# Mutating a nanobody against Pseudomonas thioredoxin

The surface that this nanobody covered on Pseudomonas thioredoxin was formed by two helices and the loops following them. It offered hydrophobic side chains for packing, alongside charged and polar groups for salt bridges and hydrogen bonds. All structures and binding effects here were computed, not measured.

Target sequence: MSEVYDLDTDKLYRELSVPNRILVVYFSAPWCGPCIGMKPIFQKLADAYSQLASFVHVDVAQSPMVAKTLNIHGVPSIAVFREGKLSKLIMGSNSYSELQRMLESELKYLG

Starting binder: QVQLQESGGGLVQPGSSLRLSCAASGFTFSDYPMHWVRQAPGKGPEWVSIIFPATGSSNYATSVKGRFSISRDNPSKTLYLQMNSLRPEDSAVYYCARLKKGASFNRYDLESFYRGQGTQVTVSS

The two are predicted to dock like this:
């Protein structure tokens, strides 16, 4: 799943509560220059790994309470949640290969 | 256009080993996890193994863990499956597979994957 979602807090908690799931959240803003380049990179990652993890895009201008609730203070950011708990937070722009390596290290814990 | 071609199958006795290979083309091989999936006559598909492109980490179905070893060579765009201690229940067509763009993230079936024509492995006494 690679589409941008507007998440309210209740939907966020439901997404975080899905058992045995890795959730990868990309945070962006419309005026964020580096985010323009990160969007296609995140989409490519989502397309390649979608059966192994769930992917959500949050625009912090449209969903500021989601970012606040998760203590996200900058964009672009990628957060990885395991069983509803933050497992990894990456701040700033990243290449596809850097994101691949990070995600694969998180996925190695799935049985 | 994504193309995958499996090879290395054959007829062997129980306890034998085989090494399957898969040549990949039409996509950036190092961008994608790669899979082996098998299908026995009259049965649905069975996922066998995955290998990740960046770290080389792998995982296996319980039925083959400890006997099969997946590997890949990104420069040559080749995927391998080393199958040891083969059993009659391993008899199947084996497919090299890559997930299609936009496929369901929680499904494993043949329709969710690009695959080749497969290579037949038959284990019988």
């Amino acid at each position: 799943m690679s589409e941008v979602y507007d998440l309210d807090t209740d939907k966020l908690y439901r997404e975080l509560s899905v058992p045995n799931r890795i959730l990868v959240v990309y945070f962006s803003a419309p005026w964020c220059g580096p985010c323009i380049g990160m969007k296609p990179i995140f989409q490519k990652l989502a397309d390649a790994y979608s059966q192994l993890a769930s992917f959500v895009h949050v625009d912090v201008a449209q969903s500021p309470m989601v970012a606040k609730t998760l203590n996200i203070h900058g964009v672009p950011s990628i957060a990885v949640f395991r069983e509803g708990k933050l497992s990894k937070l990456i701040m700033g722009s990243n290449s596809y290969s850097e994101l691949q390596r990070m995600l694969e290290s998180e996925l190695k814990y799935l049985g | 256009q994504v193309q995958l071609q499996e090879s290395g199958g054959g007829l062997v006795q129980p306890g034998s080993s085989l090494r399957l290979s898969c040549a990949a083309s039409g996509f950036t091989f190092s961008d994608y996890p790669m899979h082996w999936v098998r299908q026995a006559p009259g049965k649905g598909p069975e996922w066998v193994s995955i290998i990740f492109p960046a770290t080389g980490s792998s995982n296996y179905a319980t039925s083959v863990k400890g006997r099969f070893s997946i590997s890949r060579d990104n420069p040559s765009k080749t995927l391998y499956l080393q199958m040891n201690s083969l059993r009659p229940e391993d008899s199947a067509v084996y497919y090299c597979a890559r997930l299609k763009k936009g496929a369901s993230f929680n499904r494993y079936d043949l329709e969710s994957f690009y695959r080749g024509q497969g290579t037949q492995v038959t284990v019988s006494s």

Residues are numbered sequentially along each chain, not by an antibody scheme. Every mutant was made from the running best, initially the starting binder.

## Asp31Ile/Thr55Arg

The binder's Asp31, in CDR1, formed a salt bridge with target Lys44 and backbone hydrogen bonds to Tyr96 and Gln100. Its Thr55, in CDR2, hydrogen-bonded to target Glu104 through both backbone and side chain.

Judged against the running best, Asp31Ile/Thr55Arg conferred greatly diminished predicted binding. No reliable pose emerged, perhaps because both side chains had lost the groups that complemented their charged partners.

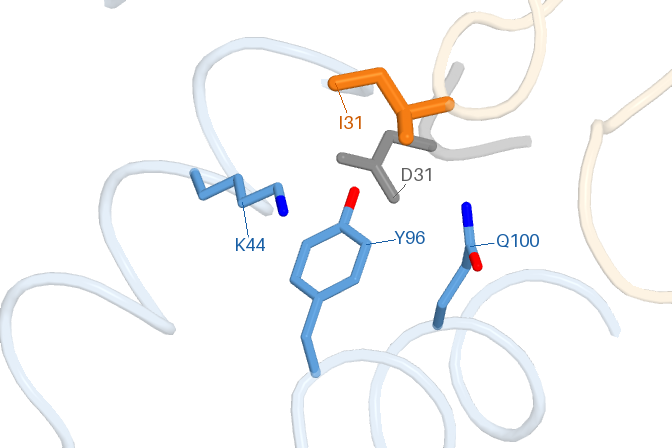
Asp31Ile near target Lys44, Tyr96 and Gln100, with the old side chain gray, the new one orange and target residues blue. Only one of the repeated predictions is pictured each time, with dashes for its possible hydrogen bonds; the text goes by what most predictions agree on, which may be fewer bonds.

## Asp31Glu/Thr55Ser

Here the acid facing target Lys44 was lengthened, and the residue bonded to target Glu104 lost a methyl group.

The pair hurt predicted binding and left the pose uncertain. Since charge and hydroxyl both survived, exact reach or shape probably mattered at one or both sites.

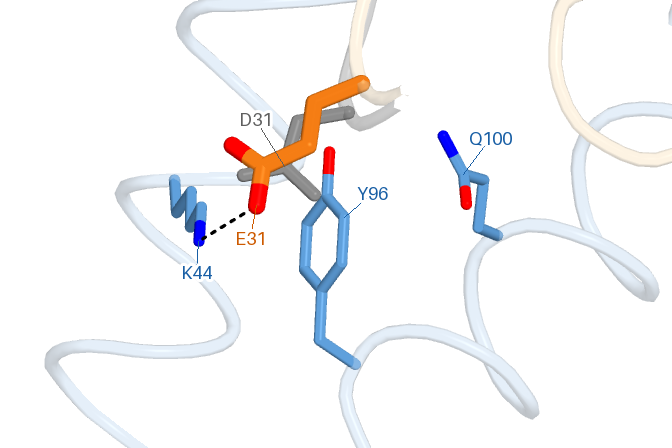
Asp31Glu near target Lys44, Tyr96 and Gln100.

## Phe52Asn/Asn106Thr

The binder's Phe52, in CDR2, lay against target Leu52, Glu104 and Leu107, while its Asn106, in CDR3, had no consistent partner.

This mutant's predicted affinity was far lower than the running best's. It could not be placed reliably, plausibly because a small amide could not replace a ring covering two leucines.

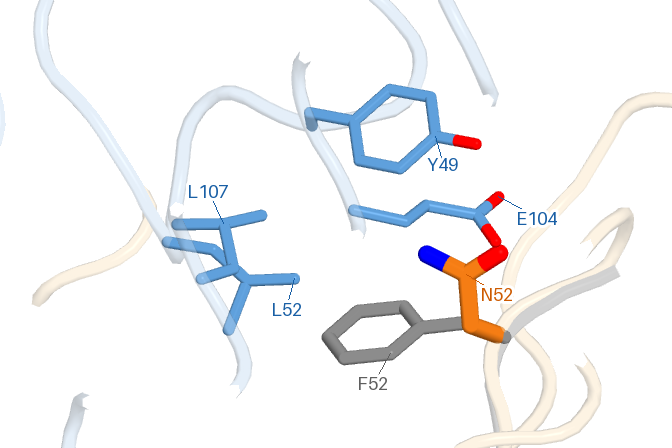
Phe52Asn overlaid on the earlier pose, with target Tyr49, Leu52, Glu104 and Leu107.

## Phe52Tyr/Thr55His

The binder's ring beside target Leu52 and Leu107 gained a hydroxyl, and an imidazole replaced the threonine side chain holding target Glu104.

The mutations severely compromised predicted affinity, and no convincing complex resulted. Burying the hydroxyl may have been costly, or histidine may have missed threonine's bonding geometry.

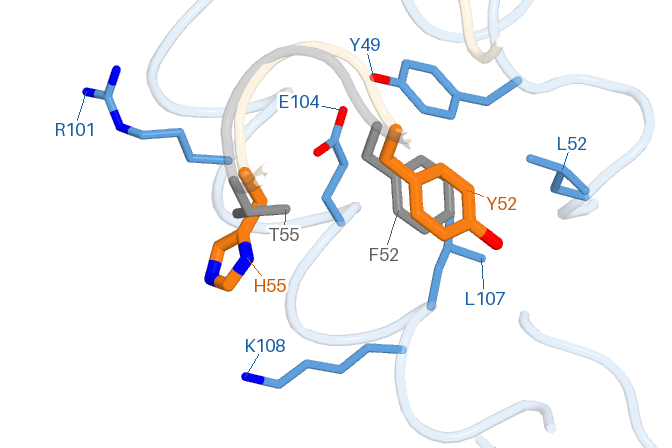
Phe52Tyr/Thr55His among target residues including Leu52, Glu104 and Leu107.

## Pro53Ser/Ala103Arg

The binder's Pro53, in CDR2, rested on target Glu104, and its Ala103, in CDR3, made a backbone hydrogen bond to target Ser50.

Against the running best, Pro53Ser/Ala103Arg conferred improved predicted binding, and both mutations were carried forward. Ser53 made a backbone hydrogen bond to target Glu104, while Arg103 only grazed target Gln51 and binder Gly102 took over the bond to Ser50. Packing around target Gln51 and Leu52 also rearranged. Serine has the backbone NH that proline lacks, a plausible source of the gain, although neither mutation was tried alone.

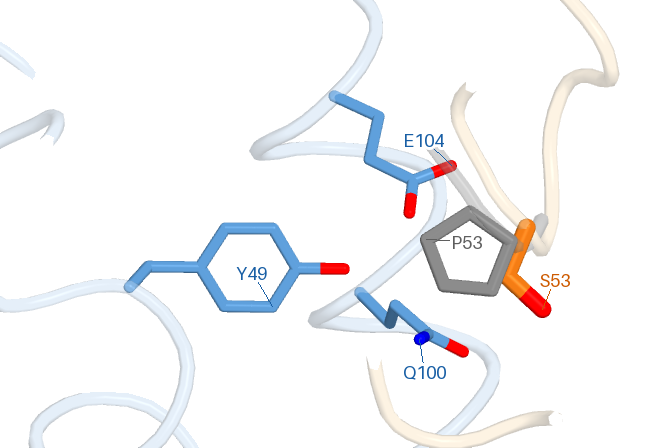
Pro53Ser near target Tyr49, Gln100 and Glu104.

## Pro33Asn/Phe105Leu

In the new running best, Pro33 of CDR1 touched target Tyr49. Phe105 of CDR3 lay against target Gln51 and Tyr109, sharing a backbone hydrogen bond with the former.

These mutations badly hurt predicted binding, leaving no trustworthy pose. Losing proline's rigidity and nonpolar surface could have unsettled CDR1, and leucine may have packed less well than the ring.

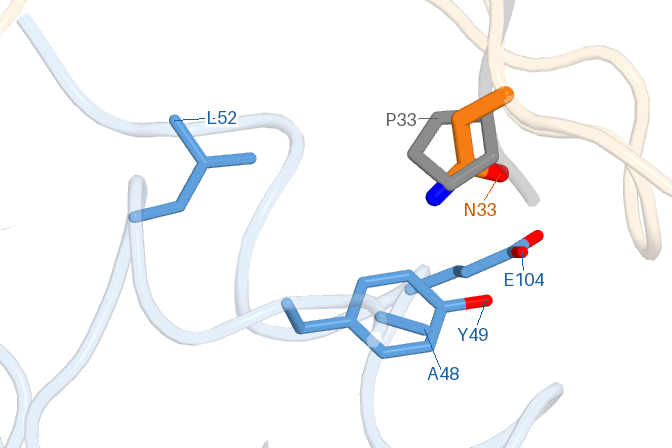
Pro33Asn near target Ala48, Tyr49, Leu52 and Glu104.

## Pro33Arg/Thr55Ile

Arginine replaced the binder's proline beside target Tyr49, and isoleucine replaced its threonine at target Glu104.

The mutant's computed affinity was far below the running best's, and its placement was unresolved. Isoleucine kept threonine's branching but had no hydroxyl for the carboxylate, and arginine may have been too long for the proline's space.

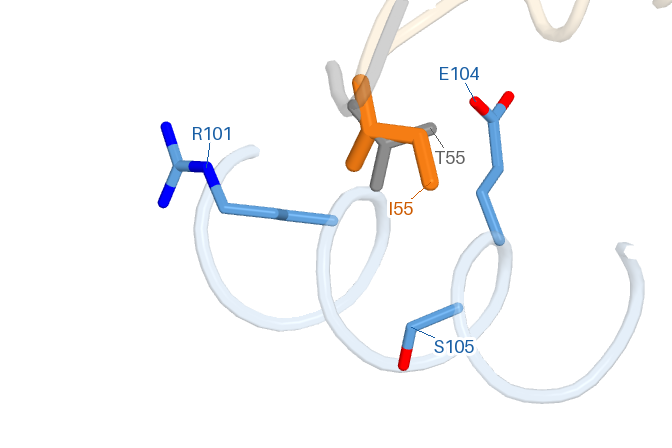
Thr55Ile near target Arg101, Glu104 and Ser105.

## Ile50Tyr/Ala54Arg

In CDR2, Ile50 touched target Tyr109. Binder Ala54 nestled against target Gln100 and Arg101, with backbone hydrogen bonds to Arg101 and Glu104.

The pair compromised predicted affinity. Tyr50 reached target Leu52, and Arg54 hydrogen-bonded to target Gln100 but lost the backbone bond to Arg101. Binder Thr55 also lost its side-chain bond to target Glu104, and binder Lys101 its salt bridge to target Asp47. The larger residues apparently disturbed more than they added.

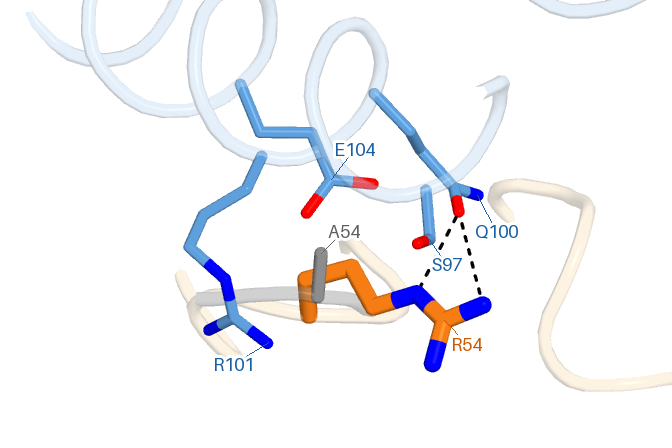
Ala54Arg near target Ser97, Gln100, Arg101 and Glu104.

## Asp31Trp/Pro33Tyr

Aromatic residues replaced the CDR1 aspartate paired with target Lys44 and the proline touching target Tyr49.

Relative to the running best, they conferred sharply diminished predicted binding. No dependable pose was found. The salt bridge was no longer possible, and two large rings probably crowded the loop.

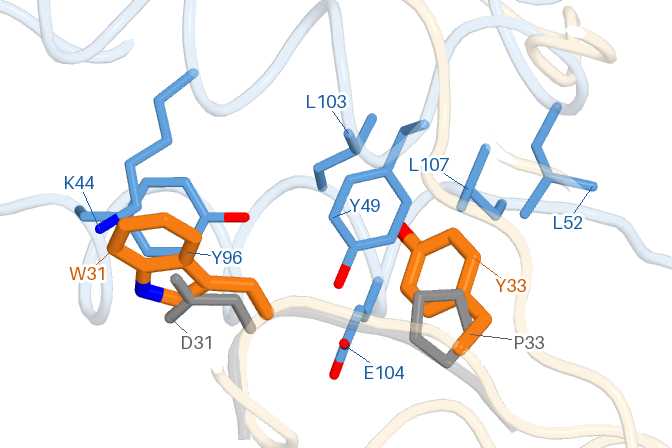
Asp31Trp/Pro33Tyr overlaid on the earlier pose, with target residues including Lys44, Tyr49 and Tyr96.

## Phe52Ser/Gly102Glu

Consider the binder's Phe52, then against target Glu104 and Leu107, and its Gly102, backbone-bonded to target Ser50.

Changing them to serine and glutamate greatly hurt predicted binding and left the contacts undetermined. Serine offered little hydrophobic surface, and glutamate may have restricted a CDR3 conformation open to glycine.

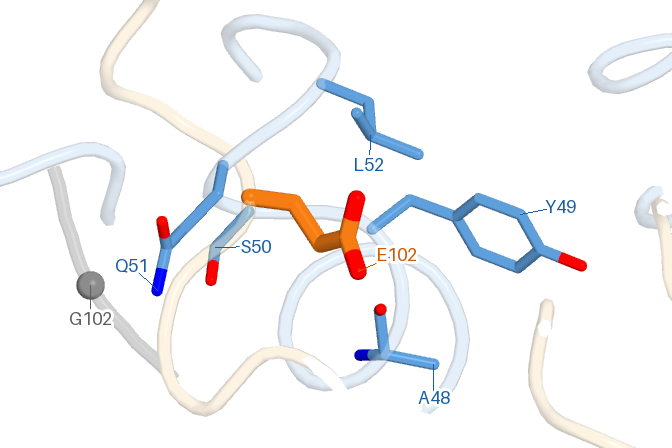
Gly102Glu overlaid on the earlier pose, with target Ala48 through Leu52.

## Asn59Trp/Phe113Glu

Asn59, in CDR2, hydrogen-bonded to the backbone of target Tyr109. Phe113, in CDR3, no longer had a persistent target contact.

This mutant's predicted affinity was far higher, and it became the running best. Trp59 kept the hydrogen bond and also packed against Tyr109, while Glu113 remained unengaged. Binder Phe52 regained target Leu52, although binder Leu99 lost that partner and binder Lys101 lost target Asp47. Tryptophan's combination of an NH donor and a broad ring could explain the gain, but an indirect effect of Glu113 could not be excluded.

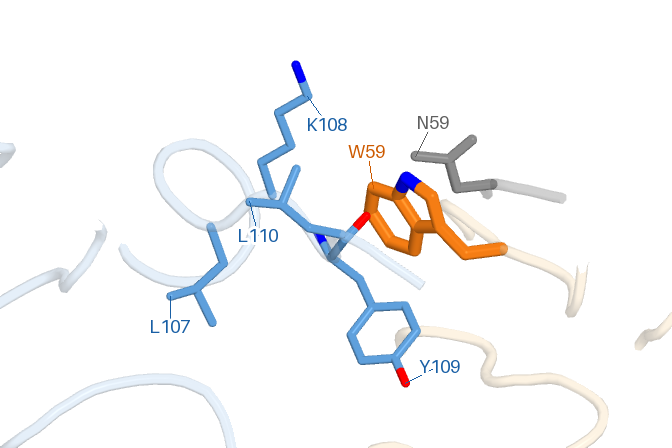
Asn59Trp near target Leu107, Lys108, Tyr109 and Leu110.

## Leu99Val/Phe105Met

Both original CDR3 residues leaned on target Gln51, and Phe105 also touched target Leu52.

The mutations left predicted affinity about the same and were not kept. The pose shifted: Val99 touched target Ala48 and Gln51, Met105 had no lasting contact, and packing around target Tyr109 was lost. New contacts from binder His35 and Arg107 to target Gln51 may have compensated.

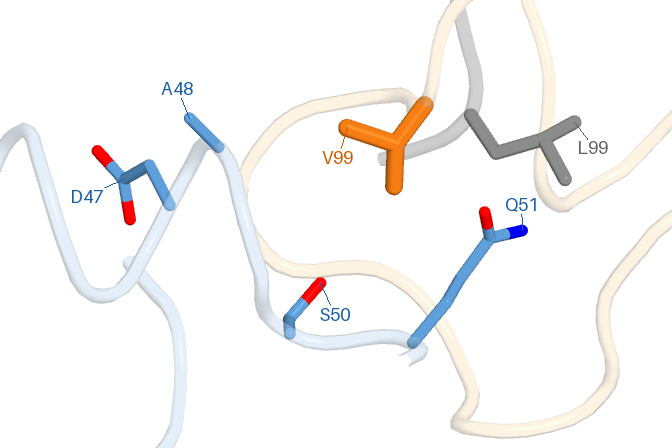
Leu99Val near target Asp47, Ala48, Ser50 and Gln51.

## Asp31Thr/Tyr32Phe

The binder's Asp31 still paired with target Lys44, and neighbouring Tyr32 covered target Ala48.

Judged against the running best, Asp31Thr/Tyr32Phe conferred much weaker predicted binding, with no credible pose. Losing the short acid was a likely cause, though the tyrosine hydroxyl might also have mattered.

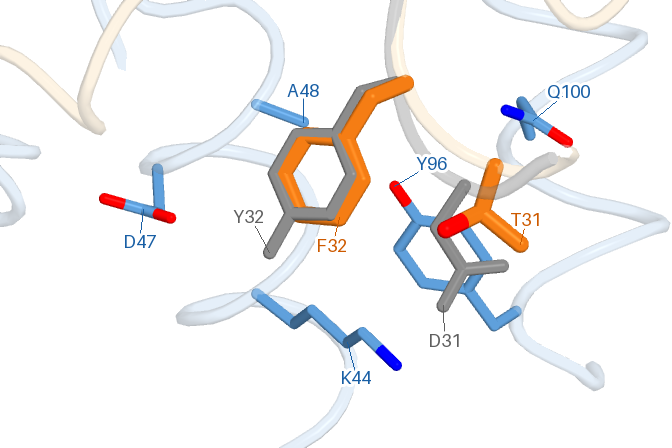
Asp31Thr/Tyr32Phe overlaid on the earlier pose, with target residues including Lys44, Ala48 and Tyr96.

## Lys101Pro/Phe105Tyr

Back in CDR3, Lys101 touched target Met1, and Phe105 lay on target Gln51 and Leu52.

Proline and tyrosine here hurt predicted binding. Pro101 merely brushed target Met1 and Asp47, Tyr105 skimmed target Ser50 and Gln51, and binder Ile50 lost target Tyr109. Since lost packing at position 105 had been tolerated before, proline's backbone constraint or the added hydroxyl may have been responsible.

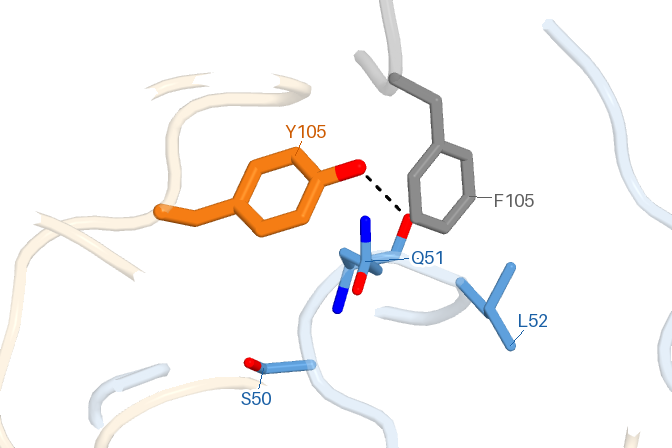
Phe105Tyr near target Ser50, Gln51 and Leu52, with the old binder overlaid on the new pose.

## Leu99Met/Lys100Arg

The binder's Leu99 rested on target Gln51, while its Lys100 scarcely reached target Ser50 and Gln51.

The mutant's modelled affinity roughly matched that of the running best, which stayed. Both new side chains made only glancing contacts, suggesting that this part of CDR3 contributed little.

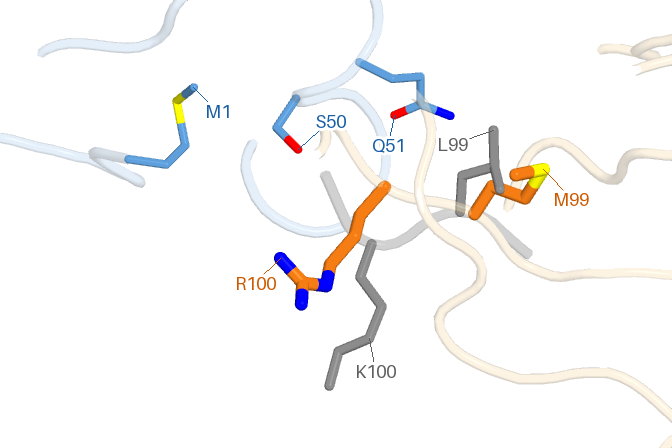
Leu99Met/Lys100Arg near target Met1, Ser50 and Gln51.

## Pro33Thr/Thr55Tyr

The binder's Pro33 sat against target Ala48 and Tyr49, and its Thr55 still held target Glu104.

The mutations heavily compromised predicted affinity, and the binding geometry was unclear. Threonine lacked proline's rigid ring, and tyrosine probably carried its hydroxyl too far out to serve Glu104.

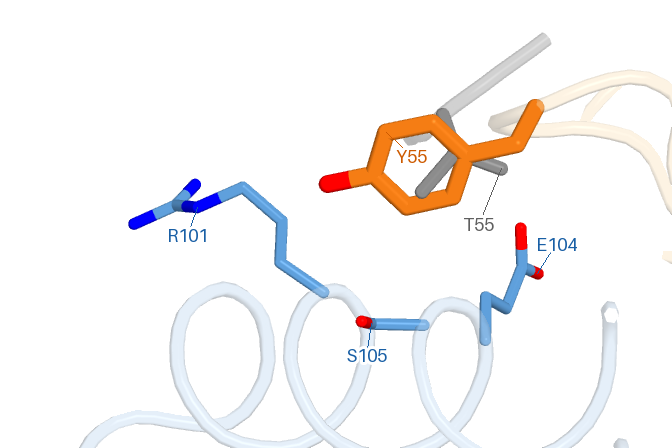
Thr55Tyr near target Arg101, Glu104 and Ser105.

## Phe52Val/Trp59Leu

Smaller aliphatic residues replaced two CDR2 aromatics: Phe52, on target Leu52, Glu104 and Leu107, and Trp59, on target Tyr109.

Compared with the running best, the pair conferred greatly diminished predicted binding. In a shifted pose, Val52 touched only target Glu104 and Leu59 met target Leu110, while binder Trp47 and Ile50 lost target Tyr109. Hydrophobicity without the rings' reach was apparently insufficient.

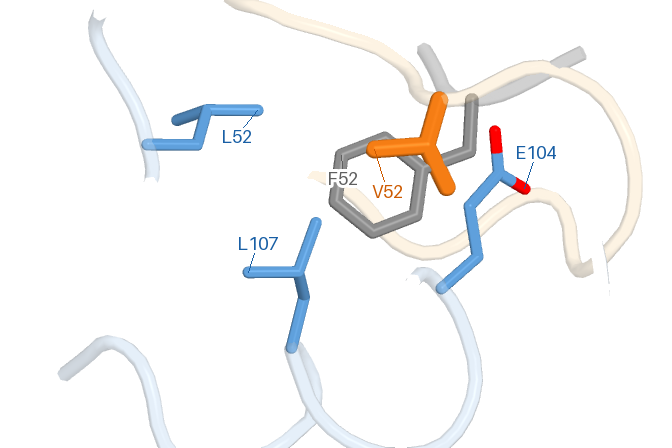
Phe52Val near target Leu52, Glu104 and Leu107.

## Ser30Gly/Arg103Asn

Ser30, in CDR1, made a backbone hydrogen bond to target Gln100, and binder Arg103 had no stable partner.

The pair hardly changed predicted binding and was not adopted. Gly30 preserved the bond, Asn103 stayed unengaged, and binder Lys100 gained a backbone bond to target Gln51. Neither original side chain seemed essential.

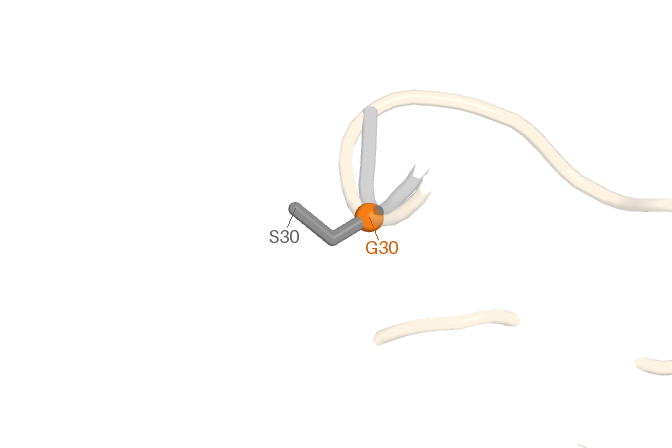
Ser30Gly, with no target residue close enough to be drawn.

## The resulting design and the target's preferences

The overall best carried Pro53Ser/Asn59Trp/Ala103Arg/Phe113Glu. It was predicted to bind far better than the starting binder, with a confidently modelled interface.

Final binder: QVQLQESGGGLVQPGSSLRLSCAASGFTFSDYPMHWVRQAPGKGPEWVSIIFSATGSSWYATSVKGRFSISRDNPSKTLYLQMNSLRPEDSAVYYCARLKKGRSFNRYDLESEYRGQGTQVTVSS

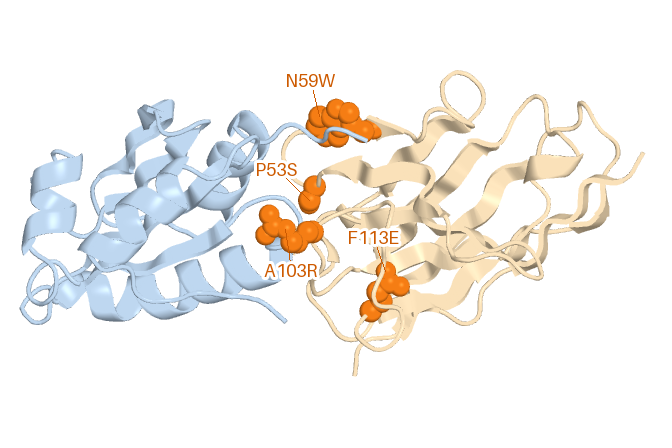
The final complex, with the target pale blue, the binder pale orange and side chains differing from the start as orange spheres.

Because mutations came in pairs, preferences at single positions remained inferences. The predictions favored a CDR2 that surrounded target Glu104 with hydrogen-bond donors, using small residues: Ser53, Ala54 and Thr55. Nearby they favored aromatics, with binder Phe52 across target Leu52 and Leu107, and binder Trp59 both bonding to and covering target Tyr109. In CDR1 they favored the short acid Asp31 opposite target Lys44, and the compact, rigid Pro33 against target Ala48 and Tyr49.

Binder positions 30, 99, 100 and 103 tolerated the changes tried, and position 105 gave mixed results. The predictions argued against adding bulk at binder positions 54 and 55, shrinking the CDR2 aromatics or making position 52 more polar. Every mutant that replaced Asp31, Pro33, Phe52 or Thr55 lost predicted affinity, even when the replacement was chemically similar.